Reading a minibinder interface with TsaE, one side chain at a time

The target was the tRNA threonylcarbamoyladenosine biosynthesis protein TsaE from Ferrimicrobium, modelled with this sequence: MKLSVETAGAMFELGHRLGSALQPGDLVLLTGELGAGKTTFTQGVADGLGIQRSVTSPTFVTVKPYLLAGGGELYHVDLYRVDDPDYLYEQGILEELERGAMVVVEWAERSRLLDEYERLLVRIQLEGERRRLEVEATPGWQERLRWLL

The starting design was a minibinder of 75 residues: MKAVEEMKEILRRKVEEARRNPKKAEDINAEGYDIIDERLGKLTKSEKKEAKRMLFGSLIYLKNVAENLLRRLAQ

Folding the sequences together gives this model.
């Protein structure tokens, strides 16, 4: 699936629609250059889940949990500065995913540990002042994706 | 190292703050992570790697305390 996104507001809105539809154990992978809109998309996702606080990329701490008022968690992961792809394993994020946490990973191309999981992959490419999104889904996501975007 | 002990103390204070203010536990947890992120950004590359390893338990403890407080409020 391919989409064209013209503004930061549109990027946020796509994230919001995804966030509103996320279910326990959902994994979303984001790839793209610095400044492509990964964090704006993630802010939308958090908003769609009802997270009322400002969301910032956890560049140095790498893994940041957001706690939902009704129960459940969103983990925001930023792999930009990770030297060792096994870092996700050491931080227990895979265990949390299996326990039903929702996980959004920025710079996901830096790890292959997530290839074993059902996931939505969003590739964000710069196209002048616009963005092109290429969305790929594992089988568990494909029917959901048709109605979501 | 001294920077890590300071960051652990910050996280301990966040745990105490969350216990005193359970309705704000989500914000307090996120603030703790943001403060540690900023502090880690001031360290050298090798210092960051060691600090992250040493702080893992403290960060998880804050998250677990905050999560438990929020769960109890939802009842």
């Amino acid at each position: 699936m391919k989409l064209s996104v013209e503004t930061a507001g549109a990027m946020f809105e796509l994230g919001h629609r995804l966030g509103s539809a996320l279910q326990p154990g959902d994994l979303v992978l984001l790839t793209g250059e610095l400044g492509a809109g990964k964090t704006t998309f993630t802010q939308g996702v958090a908003d769609g889940l009802g997270i009322q606080r400002s969301v910032t990329s956890p560049t140095f701490v790498t893994v940041k949990p957001y706690l939902l008022a009704g129960g459940g968690e969103l983990y925001h992961v930023d792999l930009y500065r990770v030297d060792d792809p096994d870092y996700l394993y050491e931080q227990g994020i895979l265990e949390e995913l299996e326990r039903g946490a929702m996980v959004v990973v920025e710079w996901a191309e830096r790890s292959r540990l997530l290839d074993e999981y059902e996931r939505l992959l969003v590739r964000i490419q710069l196209e002048g002042e616009r963005r092109r999104l290429e969305v790929e889904a594992t089988p568990g996501w494909q029917e959901r994706l048709r109605w979501l975007l | 190292m001294k920077a890590v002990e300071e960051m652990k103390e910050i996280l301990r204070r966040k745990v105490e703050e969350a216990r005193r203010n359970p309705k704000k536990a989500e914000d307090i947890n996120a603030e703790g992570y943001d403060i540690i992120d900023e502090r880690l950004g001031k360290l050298t590359k090798s210092e960051k790697k060691e600090a992250k390893r040493m702080l893992f338990g403290s960060l998880i403890y804050l998250k677990n305390v905050a999560e438990n407080l929020l769960r109890r409020l939802a009842q």

The site on TsaE ran from a loop carrying Arg53, Phe60 and Val61 into a strand carrying Lys64, Pro65 and Leu67, with Glu73, Tyr75, Tyr87 and Gln91 nearby. It offered a mixture of charges, hydrophobic side chains and exposed backbone, which the binder met with its second and third helices. All structures and outcomes here came from computation, and none was measured. Each design made one replacement in the best design so far and was compared with it.

Ala30Tyr was predicted to weaken binding severely. In the starting design, this alanine on the binder's second helix rested against the target's Arg53. With tyrosine there, the binder could not be placed on the target with confidence, so the new contacts were unknown. A likely explanation is that the helix approached TsaE too closely at this point to accommodate a ring in place of a methyl group. Alanine stayed.

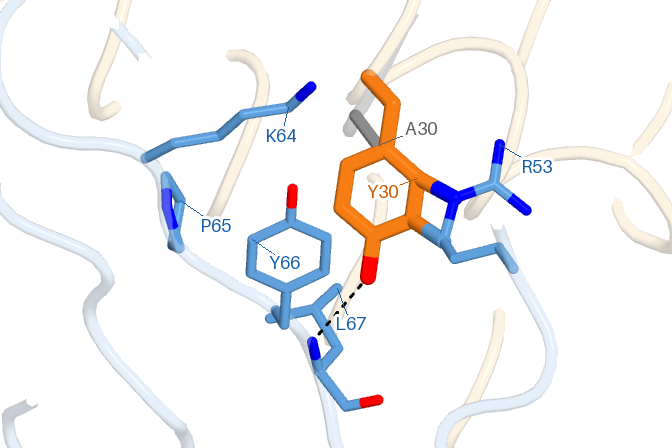
Ala30Tyr, with the old side chain in gray, the new one in orange, and target residues including Arg53, Lys64 and Tyr66 in blue. These views use one predicted model apiece and draw its polar contacts as dashes; only those that persist from model to model count as bonds in the text.

Tyr33Phe, one turn along the same helix, was computed to be highly unfavorable. The tyrosine had lain against the target's Lys64 and Pro65, whereas the phenylalanine design gave no reliable arrangement of the complex. Phenylalanine keeps the ring and lacks only the hydroxyl, which suggests that this small polar group mattered. The original contacts showed only packing, however, and did not explain so large a loss. The replacement was dropped.

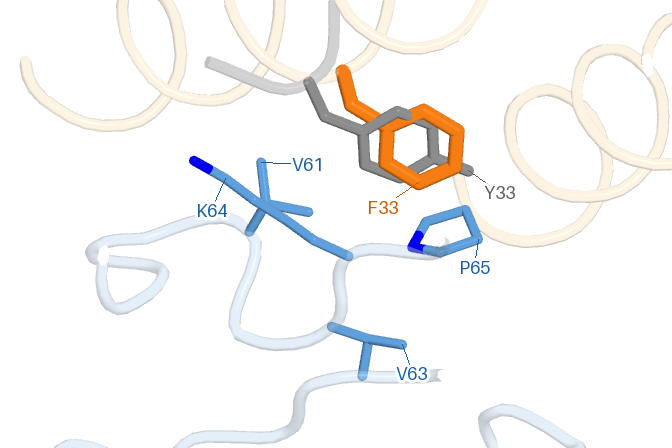
Tyr33Phe beside the target's Val61, Val63, Lys64 and Pro65.

On the third helix, Lys63Ile was expected to reduce affinity sharply. The lysine had packed against the target's Pro65 and Leu67, formed a salt bridge with its Glu73 and hydrogen bonded to its Tyr75. Lysine suits such a mixed patch because it carries a charged tip on a long hydrocarbon stem. Isoleucine can supply neither polar interaction, which may be why the binder's position became uncertain. Lysine was retained.

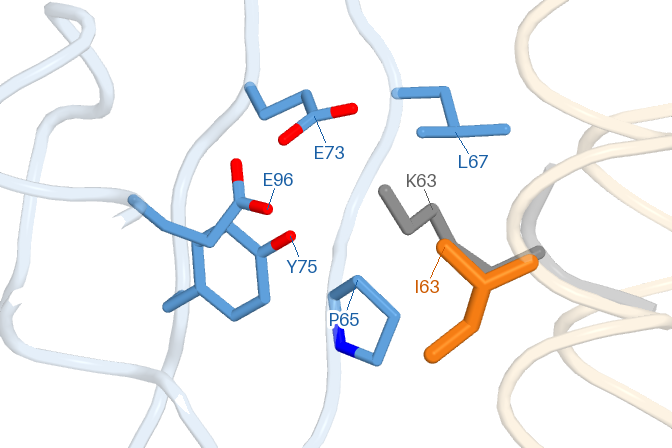
Lys63Ile laid onto the earlier design's pose, with the target's Pro65, Leu67, Glu73, Tyr75 and Glu96.

Glu26Gln left predicted binding essentially unchanged. The glutamate, early in the second helix, had leaned on the target's Leu67. Glutamine kept that contact and added a hydrogen bond to the same residue's backbone, while the binder's Ile36 picked up a contact with the target's Val61. These additions brought no clear benefit, perhaps because an exposed hydrogen bond largely replaces one already made with water. The replacement was not carried forward.

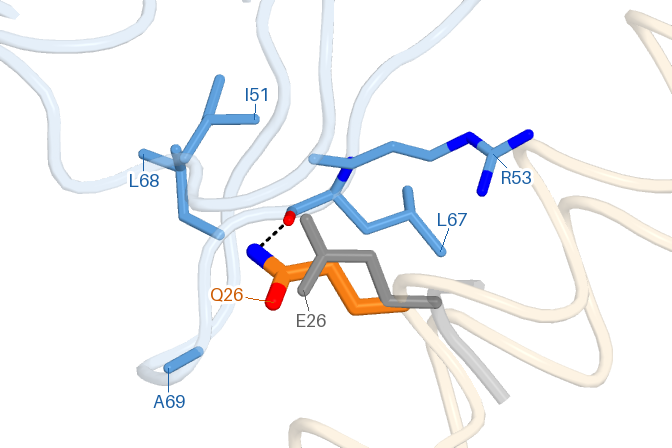
Glu26Gln near the target's Ile51, Arg53, Leu67, Leu68 and Ala69.

Asp37Pro was expected to hurt badly. This second-helix aspartate had nestled against Pro58, Phe60 and Val61 in the target's loop, making hydrogen bonds to the backbone of the latter two. The proline design yielded no trustworthy model of the complex. Proline has no side-chain oxygens to accept hydrogen bonds and also tends to bend a helix, so either effect could have contributed. The starting sequence remained the best design so far.

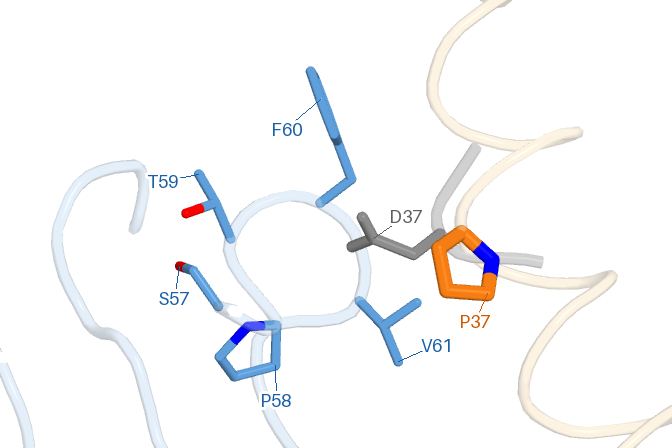
Asp37Pro against the target loop from Ser57 to Val61.

Lys48Arg, on the third helix, was predicted to strengthen binding greatly. Both side chains lay against the target's Phe60, and arginine also came close to the target's Arg81, a pairing of like charges that would not ordinarily help. The contacts alone therefore did not account for the gain. One possibility is that arginine's flat guanidinium group sat better on the aromatic ring than lysine's compact tip. This became the best design so far, and Arg48 was carried forward.

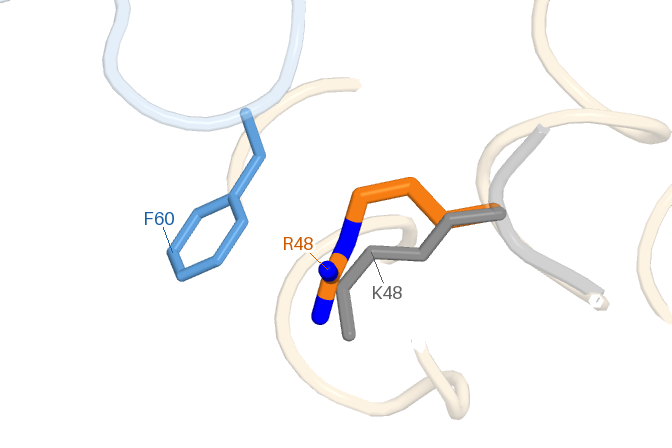
Lys48Arg next to the target's Phe60.

A large drop in affinity was predicted for Asp37Phe. In the best design so far, the aspartate packed into the target's loop and hydrogen bonded to its backbone at Thr59, Phe60 and Val61. Phenylalanine left the docking unresolved. Hydrophobic neighbors can make a ring look appealing, but it cannot satisfy backbone polar groups. Since phenylalanine fits helices far better than proline does, lost hydrogen bonding was the simplest explanation shared by the two designs. Aspartate stayed.

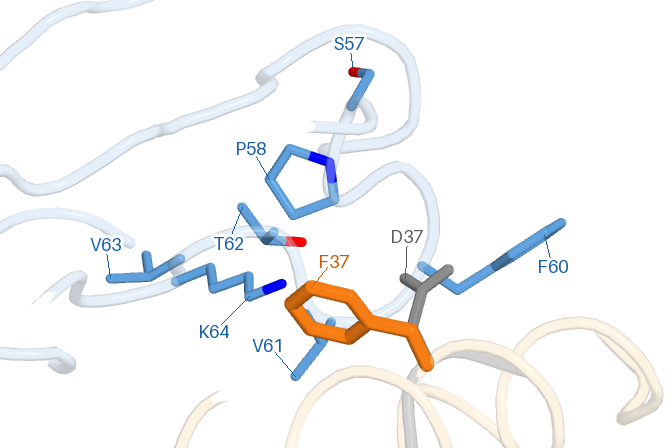
Asp37Phe overlaid on the earlier design's pose, among target residues including Pro58, Phe60, Val61 and Lys64.

Gly41Val, toward the end of the second helix, was computed to be strongly unfavorable. Glycine had only grazed the target's Phe60, and with valine no dependable binding geometry emerged. Valine branches at its beta carbon, right beside the backbone, so it may have strained the helix or crowded the target's loop. It was not kept.

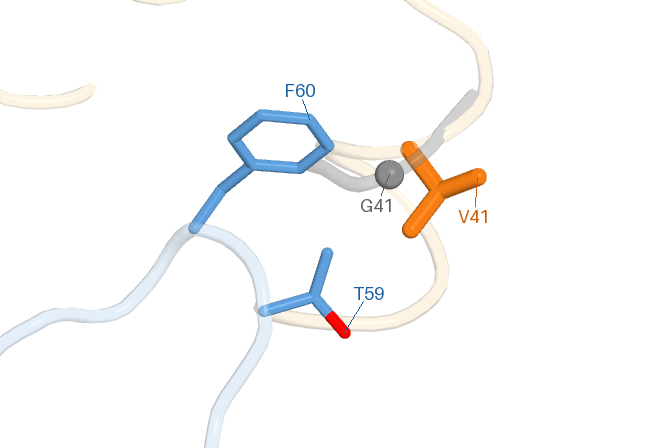
Gly41Val with the target's Thr59 and Phe60.

At the same position, Gly41Ile was predicted to weaken binding by a wide margin. Isoleucine did settle against the target's Phe60, turning glycine's marginal contact into real packing, so the added contact did not explain the outcome. Like valine, isoleucine is beta-branched, and the cost of that shape may have outweighed any reward for covering the ring. Glycine remained in place.

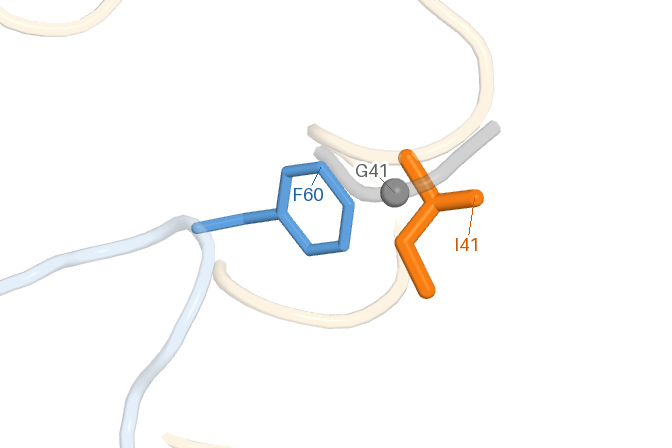
Gly41Ile beside the target's Phe60.

Glu31Asp was expected to enhance affinity. The glutamate, on the second helix, had hardly engaged the target's Arg53, but aspartate formed a salt bridge with it. The backbone of the binder's Asp27 also gained a hydrogen bond to that arginine. Because the charge was unchanged, the benefit probably came from geometry, with the shorter side chain holding its carboxylate where the arginine could use it. Asp31 joined Arg48 in the best design so far.

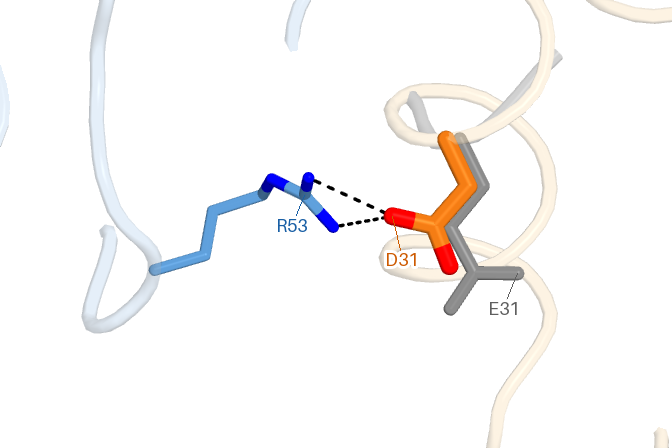
Glu31Asp and the target's Arg53.

Gly41Gln was computed to be roughly neutral. Glutamine packed against the target's Phe60, which glycine had only brushed, while the binder's Lys52 lost its packing against the target's Val61. Glutamine is fairly large but unbranched near the backbone, so its acceptance suggested that shape, more than size, had been the trouble with valine and isoleucine. With no clear gain, it was left out.

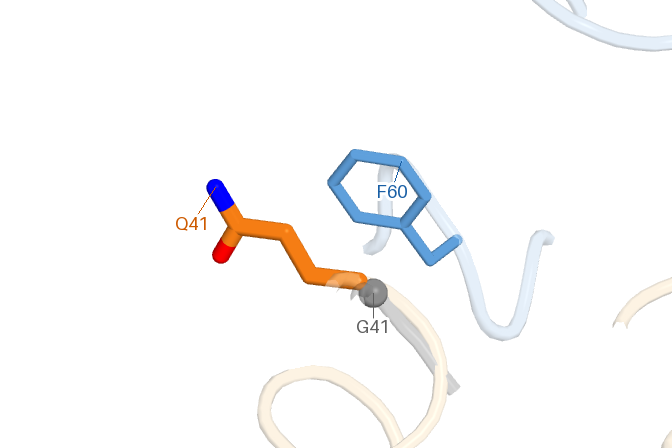
Gly41Gln alongside the target's Phe60.

Asp34Tyr, in the middle of the second helix, was expected to reduce affinity greatly. The aspartate had made salt bridges to both Arg53 and Lys64 of the target, whereas tyrosine merely skimmed the target's Thr56 and Lys64. The surroundings shifted too. The target's Arg53 lost its bonds to the binder's Asp31 side chain and Asp27 backbone, instead packing against the binder's Glu26 and Asp27 and forming a salt bridge with Glu26. The binder's Lys52 also slipped off the target's Val61. The new contacts apparently could not make up for the original charged network, and Asp34 was retained.

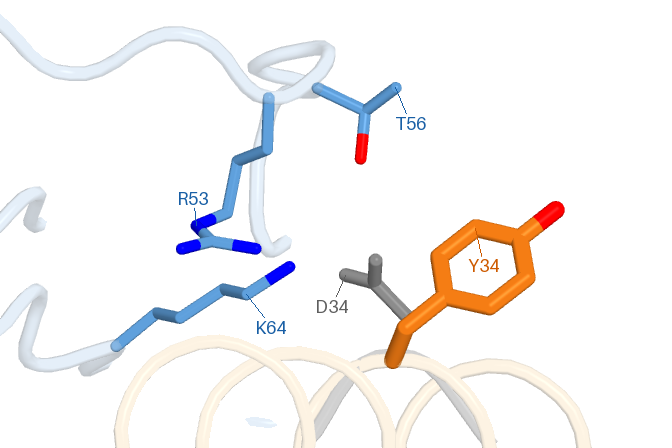
Asp34Tyr among the target's Arg53, Thr56 and Lys64.

Glu26Ala was predicted to strengthen binding. Alanine preserved the packing against the target's Leu67, and the binder's Ala30 gained a contact with the target's Tyr66. Removing the charge was unlikely to be the whole reason, since glutamine had done that to little effect in an earlier background. Alanine's small size and preference for helices may have let this stretch sit more snugly. Ala26 was added to Asp31 and Arg48 in the best design so far.

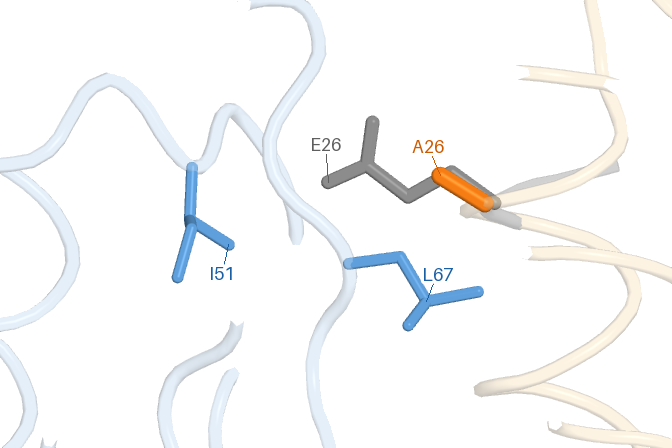
Glu26Ala near the target's Ile51 and Leu67.

Ala66Met, on the third helix, was expected neither to help nor to hurt appreciably. Methionine, like alanine, made only glancing contact with the target's Leu67, and the binder's Lys63 and Glu67 both stopped packing against that leucine. The longer side chain seemed to find no pocket to fill, and alanine was kept.

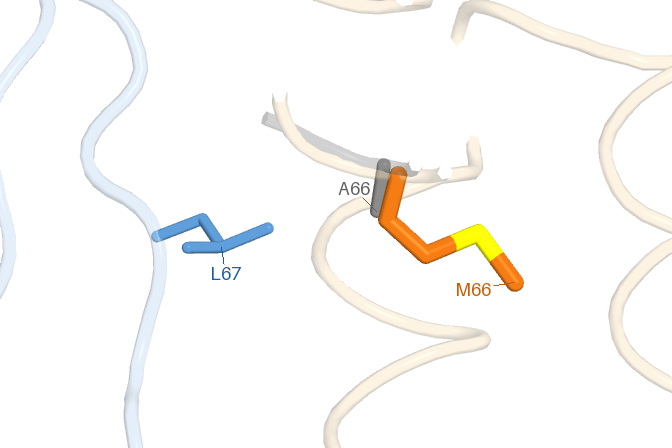
Ala66Met beside the target's Leu67.

With Ala66Ser, predicted affinity stayed about the same. Serine remained at the fringe of the target's Leu67, as alanine had, and no other contacts changed. That both a small polar residue and a long hydrophobic one were tolerated suggested that this position contributed little to the interface. The replacement was not adopted.

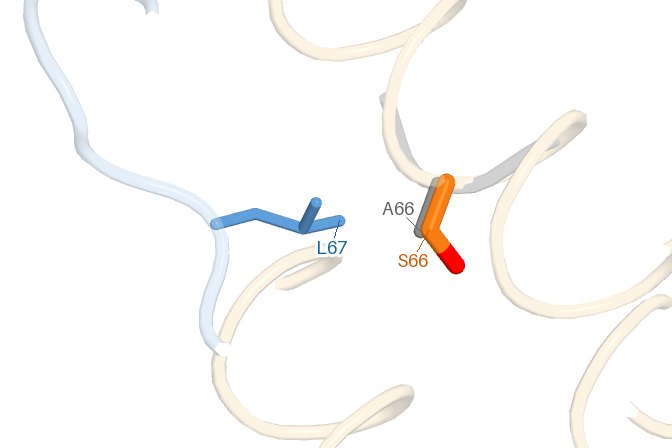
Ala66Ser with the target's Leu67.

Asp34Glu was computed to be very unfavorable. Where aspartate had bridged the target's Arg53 and Lys64, glutamate paired only with Arg53. Its extra methylene probably moved the carboxylate away from the spot where it could serve both partners. Tyrosine had also lost the salt bridge to the target's Lys64, consistent with a position that needed a particular reach as well as a negative charge. Aspartate stayed.

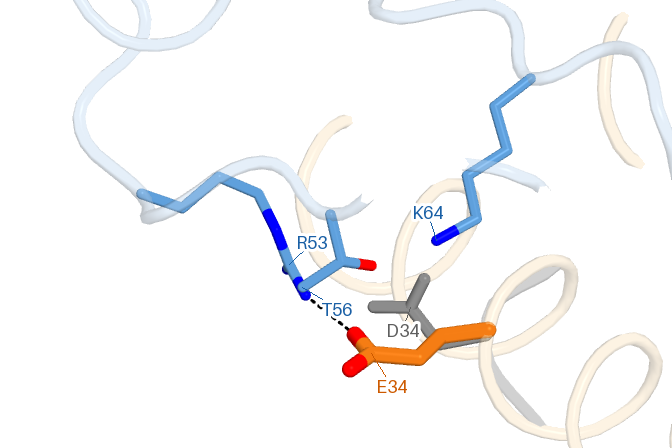
Asp34Glu with the target's Arg53, Thr56 and Lys64.

The best design overall carried Glu26Ala/Glu31Asp/Lys48Arg. Its interface was modelled with confidence, and it was predicted to bind much more strongly than the starting design. Its sequence was: MKAVEEMKEILRRKVEEARRNPKKAADINADGYDIIDERLGKLTKSERKEAKRMLFGSLIYLKNVAENLLRRLAQ

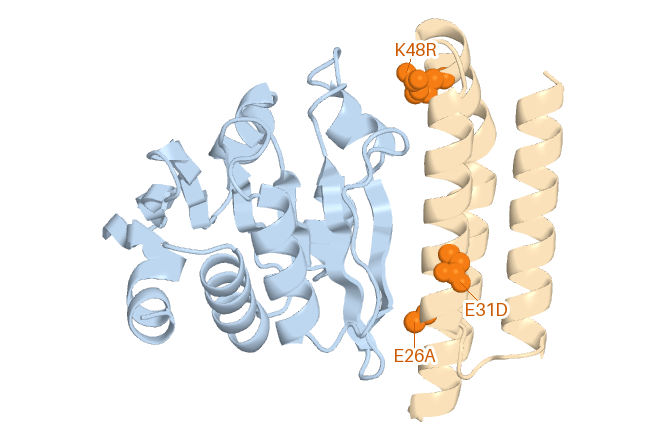
The whole final complex, with TsaE in pale blue, the binder in pale orange and the side chains of Glu26Ala/Glu31Asp/Lys48Arg as orange spheres.

Against this target, the predictions favored a second helix lined with short acidic side chains. The binder's Asp27, Asp31 and Asp34 gathered around the target's Arg53, and Asp34 also reached the target's Lys64. Aspartate was preferred to glutamate at both 31 and 34. Farther along, the binder's Asp37 held the backbone of the target's loop from Thr59 to Val61. Among these acids, the models favored small alanines at binder positions 26 and 30, and tyrosine, complete with its hydroxyl, at 33.

On the third helix, the predictions favored long, positively charged side chains: arginine at 48 against the target's Phe60, and lysine at 63 running past the target's Pro65 and Leu67 to its Glu73. The binder's Asn29, Leu40 and Lys52 also made contacts but were not varied, while position 66 was indifferent to the replacements tried. The changes to avoid, by these predictions, were a bulky ring at 30, a beta-branched residue at 41, and giving up the polar groups at 33, 34, 37 or 63, even where the neighboring target surface looked hydrophobic.